User: The target is a DUF5753 domain-containing protein from Streptosporangiaceae, possibly just one domain of it, and the binder is a nanobody.
Target sequence: MAVLHPRRVAWEGARIFVVAAKSDAYPWLSENVGHYLGIMYQLQLSETRLRLQAETGAAAAETAYEEVGAWRARLDDLLDTHPGTASILTQLITETTARLP
Starting nanobody: QVQLVESGGGLVQAGGSLRLSCAASGRTISKYPMGWFRQAPGKEREIVGAISSSGAVTYYADSVRGRVTISRDYAQNTVYLQMNSLKPEDTAVYYCAANVNIFGSYSYEPSASDYWGQGTQVTVSS

The predicted pose of the binder on its target:
Amino acid sequence: MAVLHPRRVAWEGARIFVVAAKSDAYPWLSENVGHYLGIMYQLQLSETRLRLQAETGAAAAETAYEEVGAWRARLDDLLDTHPGTASILTQLITETTARLP
Amino acid sequence: QVQLVESGGGLVQAGGSLRLSCAASGRTISKYPMGWFRQAPGKEREIVGAISSSGAVTYYADSVRGRVTISRDYAQNTVYLQMNSLKPEDTAVYYCAANVNIFGSYSYEPSASDYWGQGTQVTVSS
């Protein structure tokens, strides 16, 4: 299995977290983010979901774009300080993707 | 990188109140979730509470729920922990942290300088 560069893992994680935040995968992702990444990431994902649910149409797309950028920054910083979480984050991306339509 | 400095700790009698501050410098913390943690001697660092980047979502540990409030001042790049009805078991060094993953006794590195402060001592006498 190829090991992704931390910045690619952060970018993919950011995209998947935002896509999944408003999907049927959210309860699973929220629980596993809390378990493996901790409560600070879990409550931040909850905020992402709230922001996306508050918007419709073009505003929702714009909010999603903003949230991906913010998540990329958060995950880049996580991987800079705790590079060992790259494998866990990769697994979350894989499992979450499998739960999306 | 970010530097966090906690302040506001001290000696207080049981039932009293303290307000801790966590000032950030180096870069803004507005995009990050922030947390307050504490560590008593011989015990592991534990979460006290956390606040989302916008402040809309908060979490508080059961041991402090109802007695503490986390808030943010984006203009001052600062996070606060208001603690009321303090008990002797609240005695600990209190740390703020930005965007850390920490869970149980297997926290990766609670003293990593980029995202943890040096801590402020809170001592609650009976």
Where is the site?

Expert: It is mostly helical, drawing on target stretches H35 to L50 and A73 to I88, with H82 in a loop. Numbering is sequential along each chain, not an antibody scheme. All structures and binding changes here are computed predictions, not measurements.

User: Each trial changes the incumbent, the best nanobody so far. What happens with Y32L in CDR1 and A50P in CDR2?

Expert: The pair is expected to hurt badly. Y32 lies against target R74 and D77 and hydrogen-bonds to D77, while A50 grazes target M40 and L43. The variant has no reliable pose. Leucine lacks the hydroxyl and proline may distort the strand, so either could be responsible.

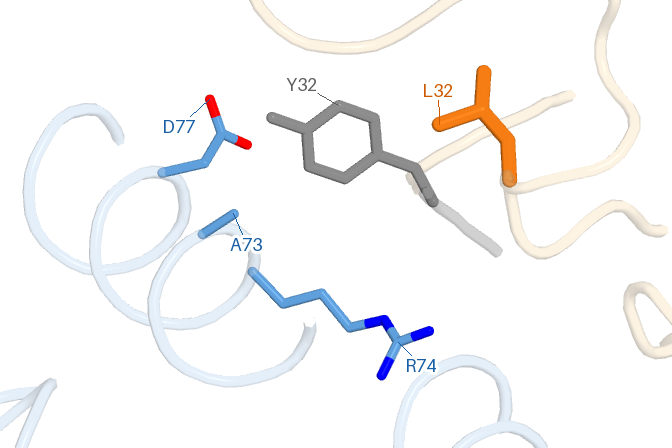
Y32L near target A73, R74 and D77, with the old side chain gray, the new one orange and target residues blue. Each close-up shows one of several predicted models, with close polar atoms joined by dashes; only those that persist from model to model count as bonds in the text.

User: What about S53A in CDR2 with Y108P in CDR3?

Expert: These are also expected to hurt severely. S53's side chain hydrogen-bonds to target Q44, E47 and R74; alanine offers only backbone bonds, to Q44 and E47. Position 108 loses its light touch on target H82, and packing on target M40, L78 and Y36 thins elsewhere. The missing hydroxyl is a plausible cause, though not isolated.

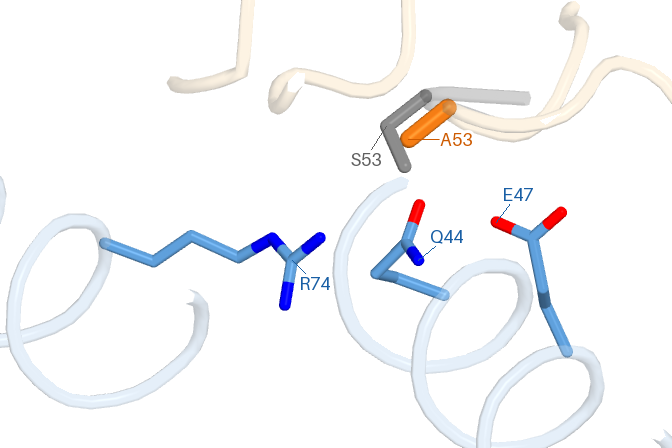
S53A beside target Q44, E47 and R74.

User: And S53D alone?

Expert: It is expected to hurt greatly, leaving no dependable pose. Aspartate cannot donate serine's hydrogen bond and would put negative charge near target E47, which probably outweighs any attraction to R74.

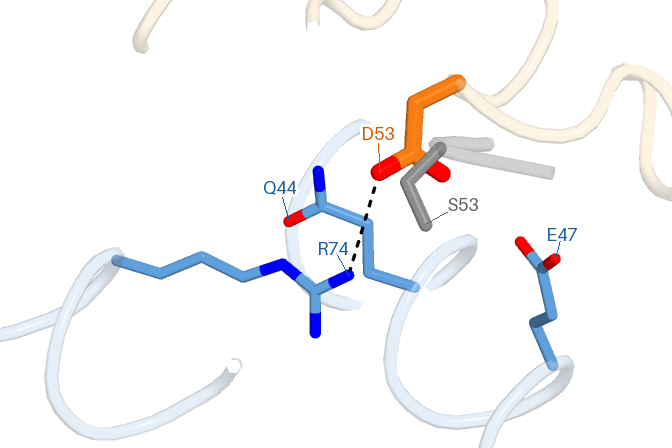
S53D with target Q44, E47 and R74.

User: How does A50G fare?

Expert: It is expected to hurt. Glycine still grazes target M40 and L43, and nanobody V57 gains target S46, but nanobody F103 leaves target Y36. Alanine's methyl may help steady the binding face.

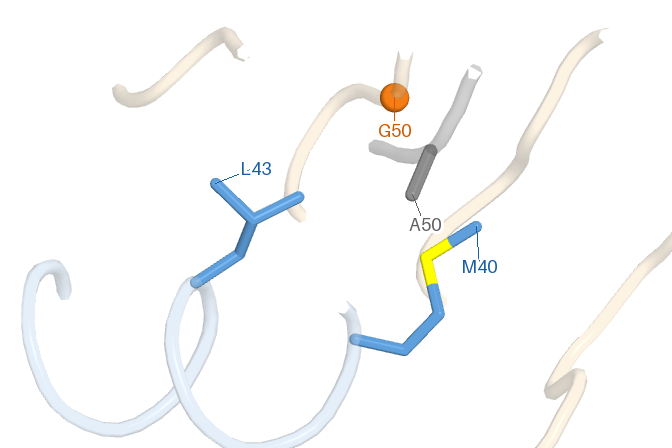
A50G near target M40 and L43.

User: What of S52Y in CDR2 with Y115F in CDR3?

Expert: Together they are expected to hurt sharply. S52 nestles against target E47 and hydrogen-bonds to it, while Y115 only brushes target D77. No convincing pose remains. Crowding at 52 seems likely, but the pair cannot establish that.

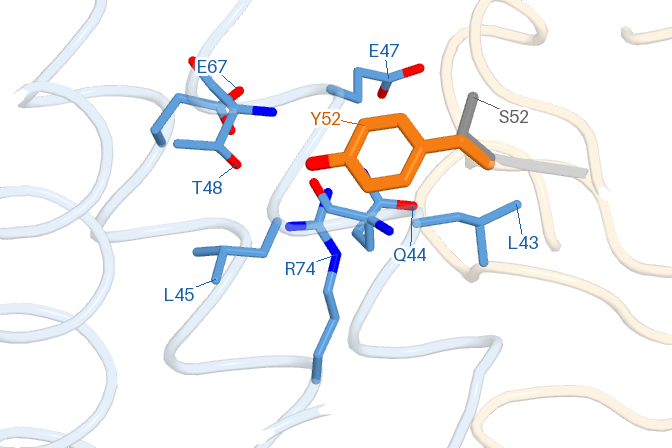
S52Y laid onto the earlier pose, near target L43, Q44 and E47.

User: Suppose P33V in CDR1 accompanies Y108P.

Expert: That is expected to hurt. Valine keeps proline's contact with target M40, P108 rests on target H82, and S53 gains a backbone bond to target E47. However, Y32 loses its packing on target R74 and D77, and F103 leaves target Y36. Either change might unsettle the loops.

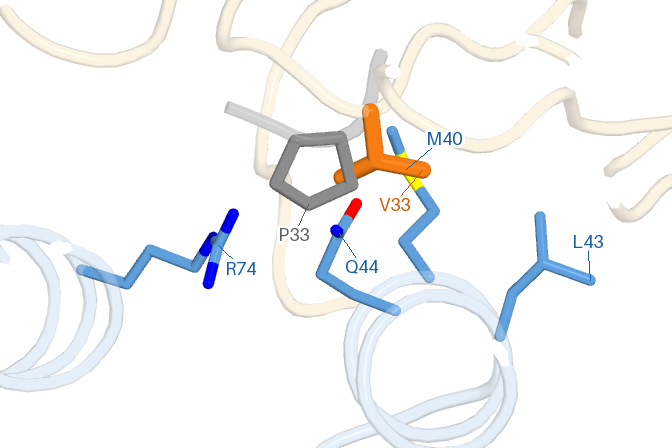
P33V among target M40, L43, Q44 and R74.

User: And P33Q by itself?

Expert: Expect it to hurt considerably. Proline's seat on target M40 gives way to an uncertain pose. A long polar side chain probably suits this nonpolar contact poorly, and the loop loses proline's rigidity.

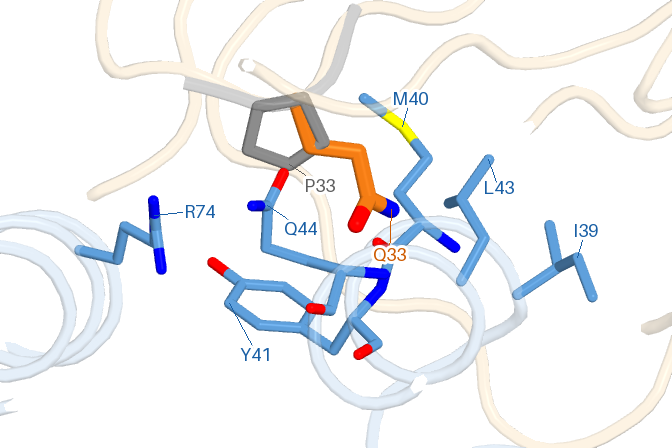
P33Q laid onto the earlier pose, near target M40, Y41 and Q44.

User: What does S52N do?

Expert: It is expected to hurt a great deal. Asparagine could in principle replace serine's hydrogen bond to target E47, yet no trustworthy pose emerges. The space seems to need something as small as serine.

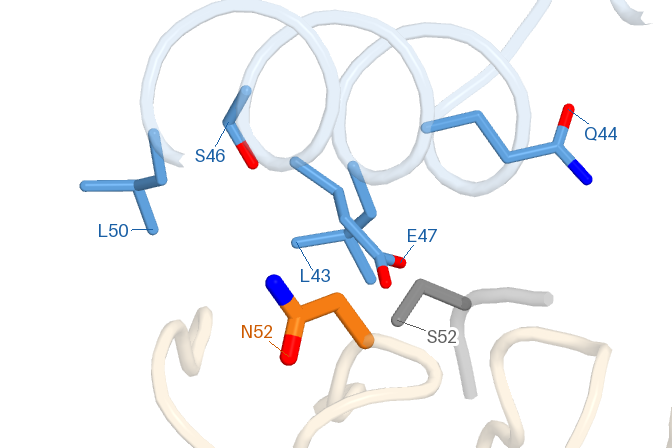
S52N beside target L43, Q44 and E47.

User: How about S105W and Y115G, both in CDR3?

Expert: The pair is expected to help, and becomes the incumbent. S105 has no stable contact, and tryptophan only skims target G38; glycine gives up Y115's brush with target D77. Nanobody I102 gains target M40 while N101 loses target L78. These contacts do not clearly explain the gain or assign the credit.

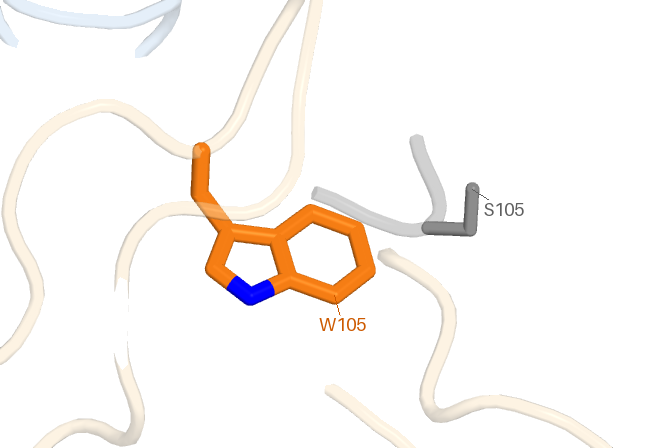
S105W with the old binder laid onto the new pose and no target residue close enough to draw.

User: What follows from S54G in CDR2?

Expert: This change is expected to help and is carried forward. Position 54 loses its side-chain hydrogen bond to target E47 but keeps its backbone bond. Nanobody G55 and A56 add backbone bonds to E47, and A56 also packs against it. Glycine probably lets the loop curl around the carboxylate.

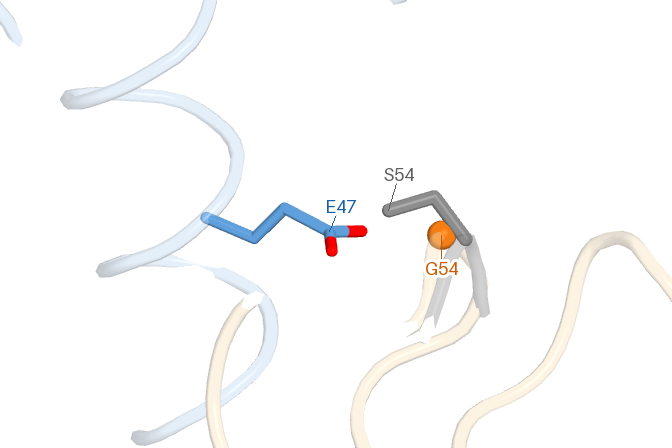
S54G next to target E47.

User: And S52D with G104D in CDR3?

Expert: They are expected to hurt heavily, with no credible pose. G104 has no stable contact to lose, whereas S52 bonds to target E47. Aspartate at 52 is larger and would presumably repel E47, though G104D may contribute.

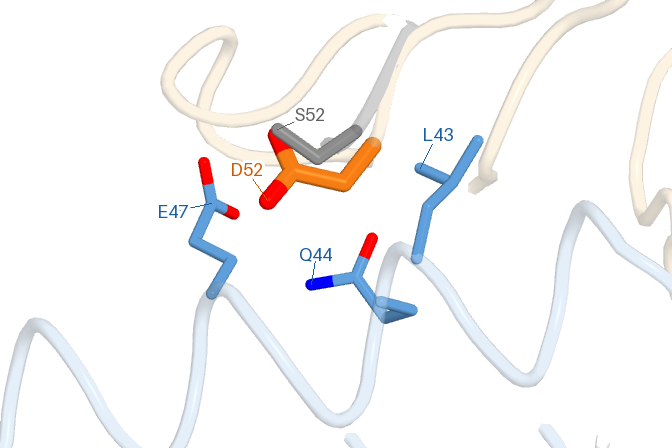
S52D laid onto the earlier pose, near target L43, Q44 and E47.

User: What about N101Y in CDR3 with G115Y?

Expert: These are expected to help, giving a new incumbent. Neither old residue holds a stable contact. Now Y101 packs against target L37, L78, H82 and T85, and the restored Y115 against target D77.

The pose shifts: N99 bonds to the backbone of target R74 and leaves target M40, V100 moves from target D77 to M40, and F103 from target L78 to Y36. An aromatic ring suits the partly nonpolar patch by L37, but the two changes share the credit.

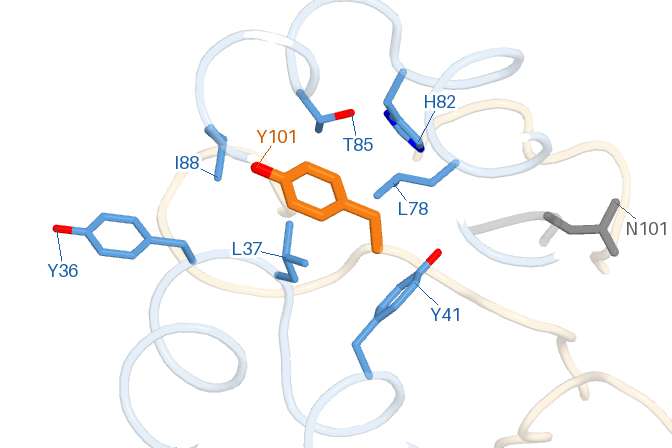
N101Y with the old binder laid onto the new pose, near target L37, L78, H82 and T85.

User: What if G54S puts serine back?

Expert: The reversal is expected to hurt. Serine regains its side-chain bond to target E47, but G55 and A56 lose their hold on that residue. This supports the inference that loop shape matters more here than the hydroxyl.

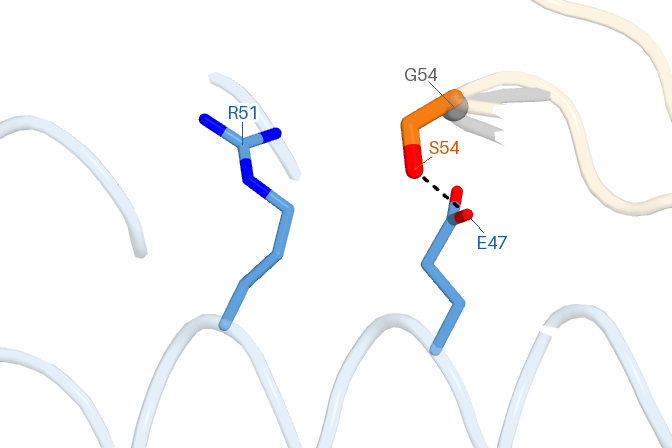
G54S near target E47 and R51.

User: How does S52Y fare with F103M in CDR3?

Expert: The combination is expected to hurt badly. S52's bond to target E47 and F103's packing on target Y36 give way to an unreliable pose. Every larger residue tried at 52 accompanies such a result, so methionine's own effect remains unclear.

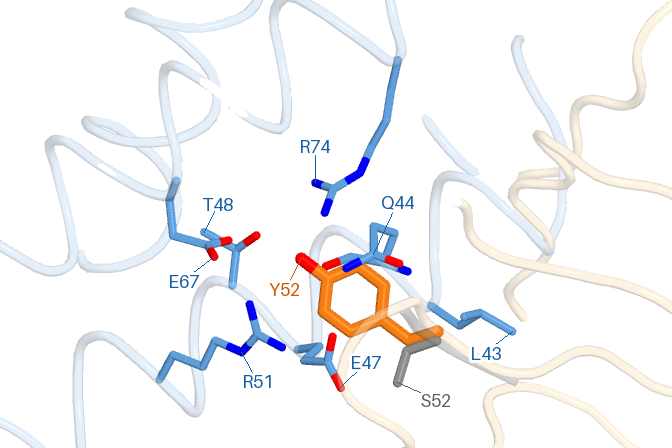
S52Y laid onto the earlier pose, near target Q44, E47 and T48.

User: And G55H in CDR2?

Expert: It is expected to hurt greatly. Histidine keeps the backbone bond to target E47, so the contacts do not explain the drop. Perhaps this turn needs a backbone shape that glycine adopts more easily.

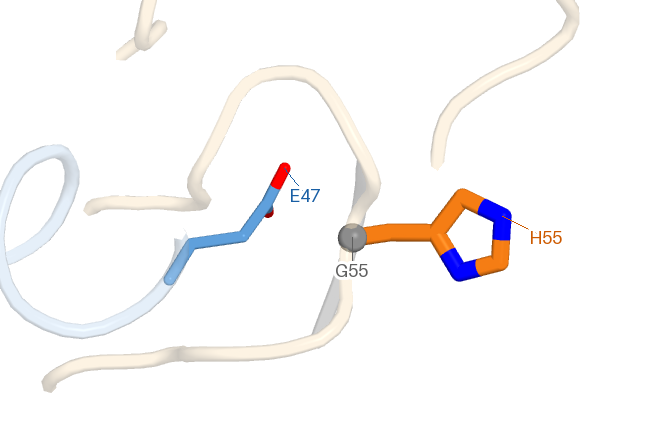
G55H beside target E47.

User: What does N99S in CDR3 do?

Expert: It is expected to make little difference, and the incumbent stays. N99 packs against and hydrogen-bonds to target Y41 and R74, whereas serine merely grazes target M40 and Y41. Those bonds apparently add little net benefit.

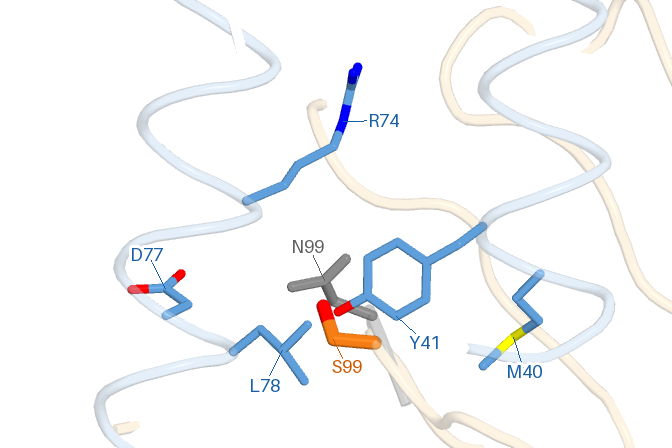
N99S among target M40, Y41 and R74.

User: And Y59F in CDR2?

Expert: Predicted binding is essentially unchanged, so Y59 stays. Both rings rest on target I39, suggesting that the hydroxyl is dispensable.

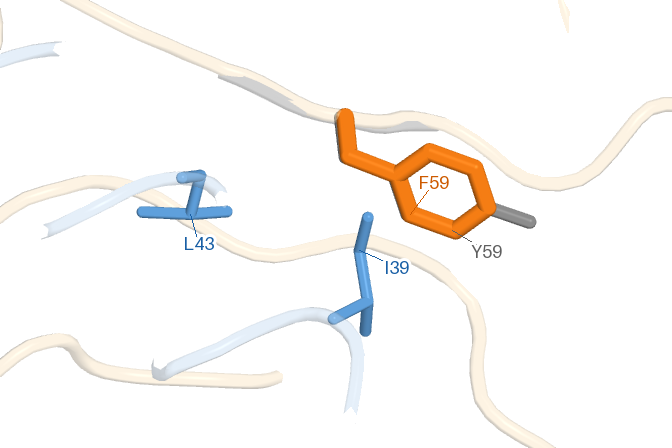
Y59F near target I39 and L43.

User: Which design comes out best?

Expert: The one carrying S54G, N101Y and S105W, with Y115 restored. It is predicted to bind far better than the start, with a confidently modelled interface.
Final nanobody: QVQLVESGGGLVQAGGSLRLSCAASGRTISKYPMGWFRQAPGKEREIVGAISSGGAVTYYADSVRGRVTISRDYAQNTVYLQMNSLKPEDTAVYYCAANVYIFGWYSYEPSASDYWGQGTQVTVSS

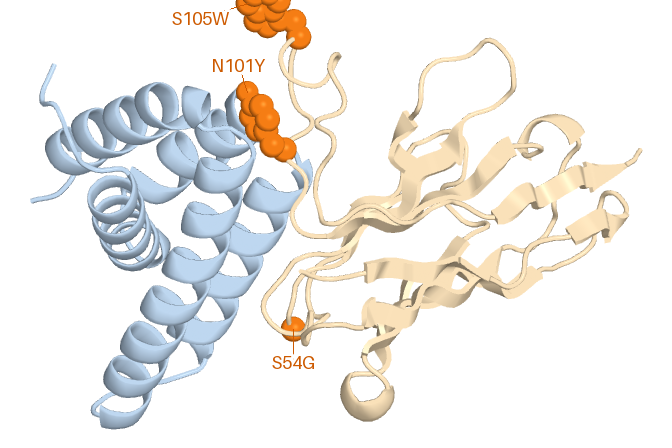
The final complex, with the target pale blue, the binder pale orange and side chains differing from the start as orange spheres.

User: So what does this target want from a binder?

Expert: The predictions favor a compact CDR2 around target E47: serines at 52 and 53, glycines at 54 and 55, and backbone hydrogen bonds from 54 through 56. S53 also reaches target Q44 and R74.

They favor nonpolar contact with target M40 from nanobody P33, F37 and V100, and aromatic rings at 59, 101 and 103 against target I39, the L37 and L78 patch, and Y36, respectively. Target D77 meets nanobody R27 in a salt bridge, along with Y32 and Y115. W105 is retained, though its own contribution is unresolved.

They disfavor larger side chains at 52, acidic ones near target E47, histidine at 55, glutamine at 33 and loss of alanine at 50. Serine at 99 and phenylalanine at 59 appear tolerated.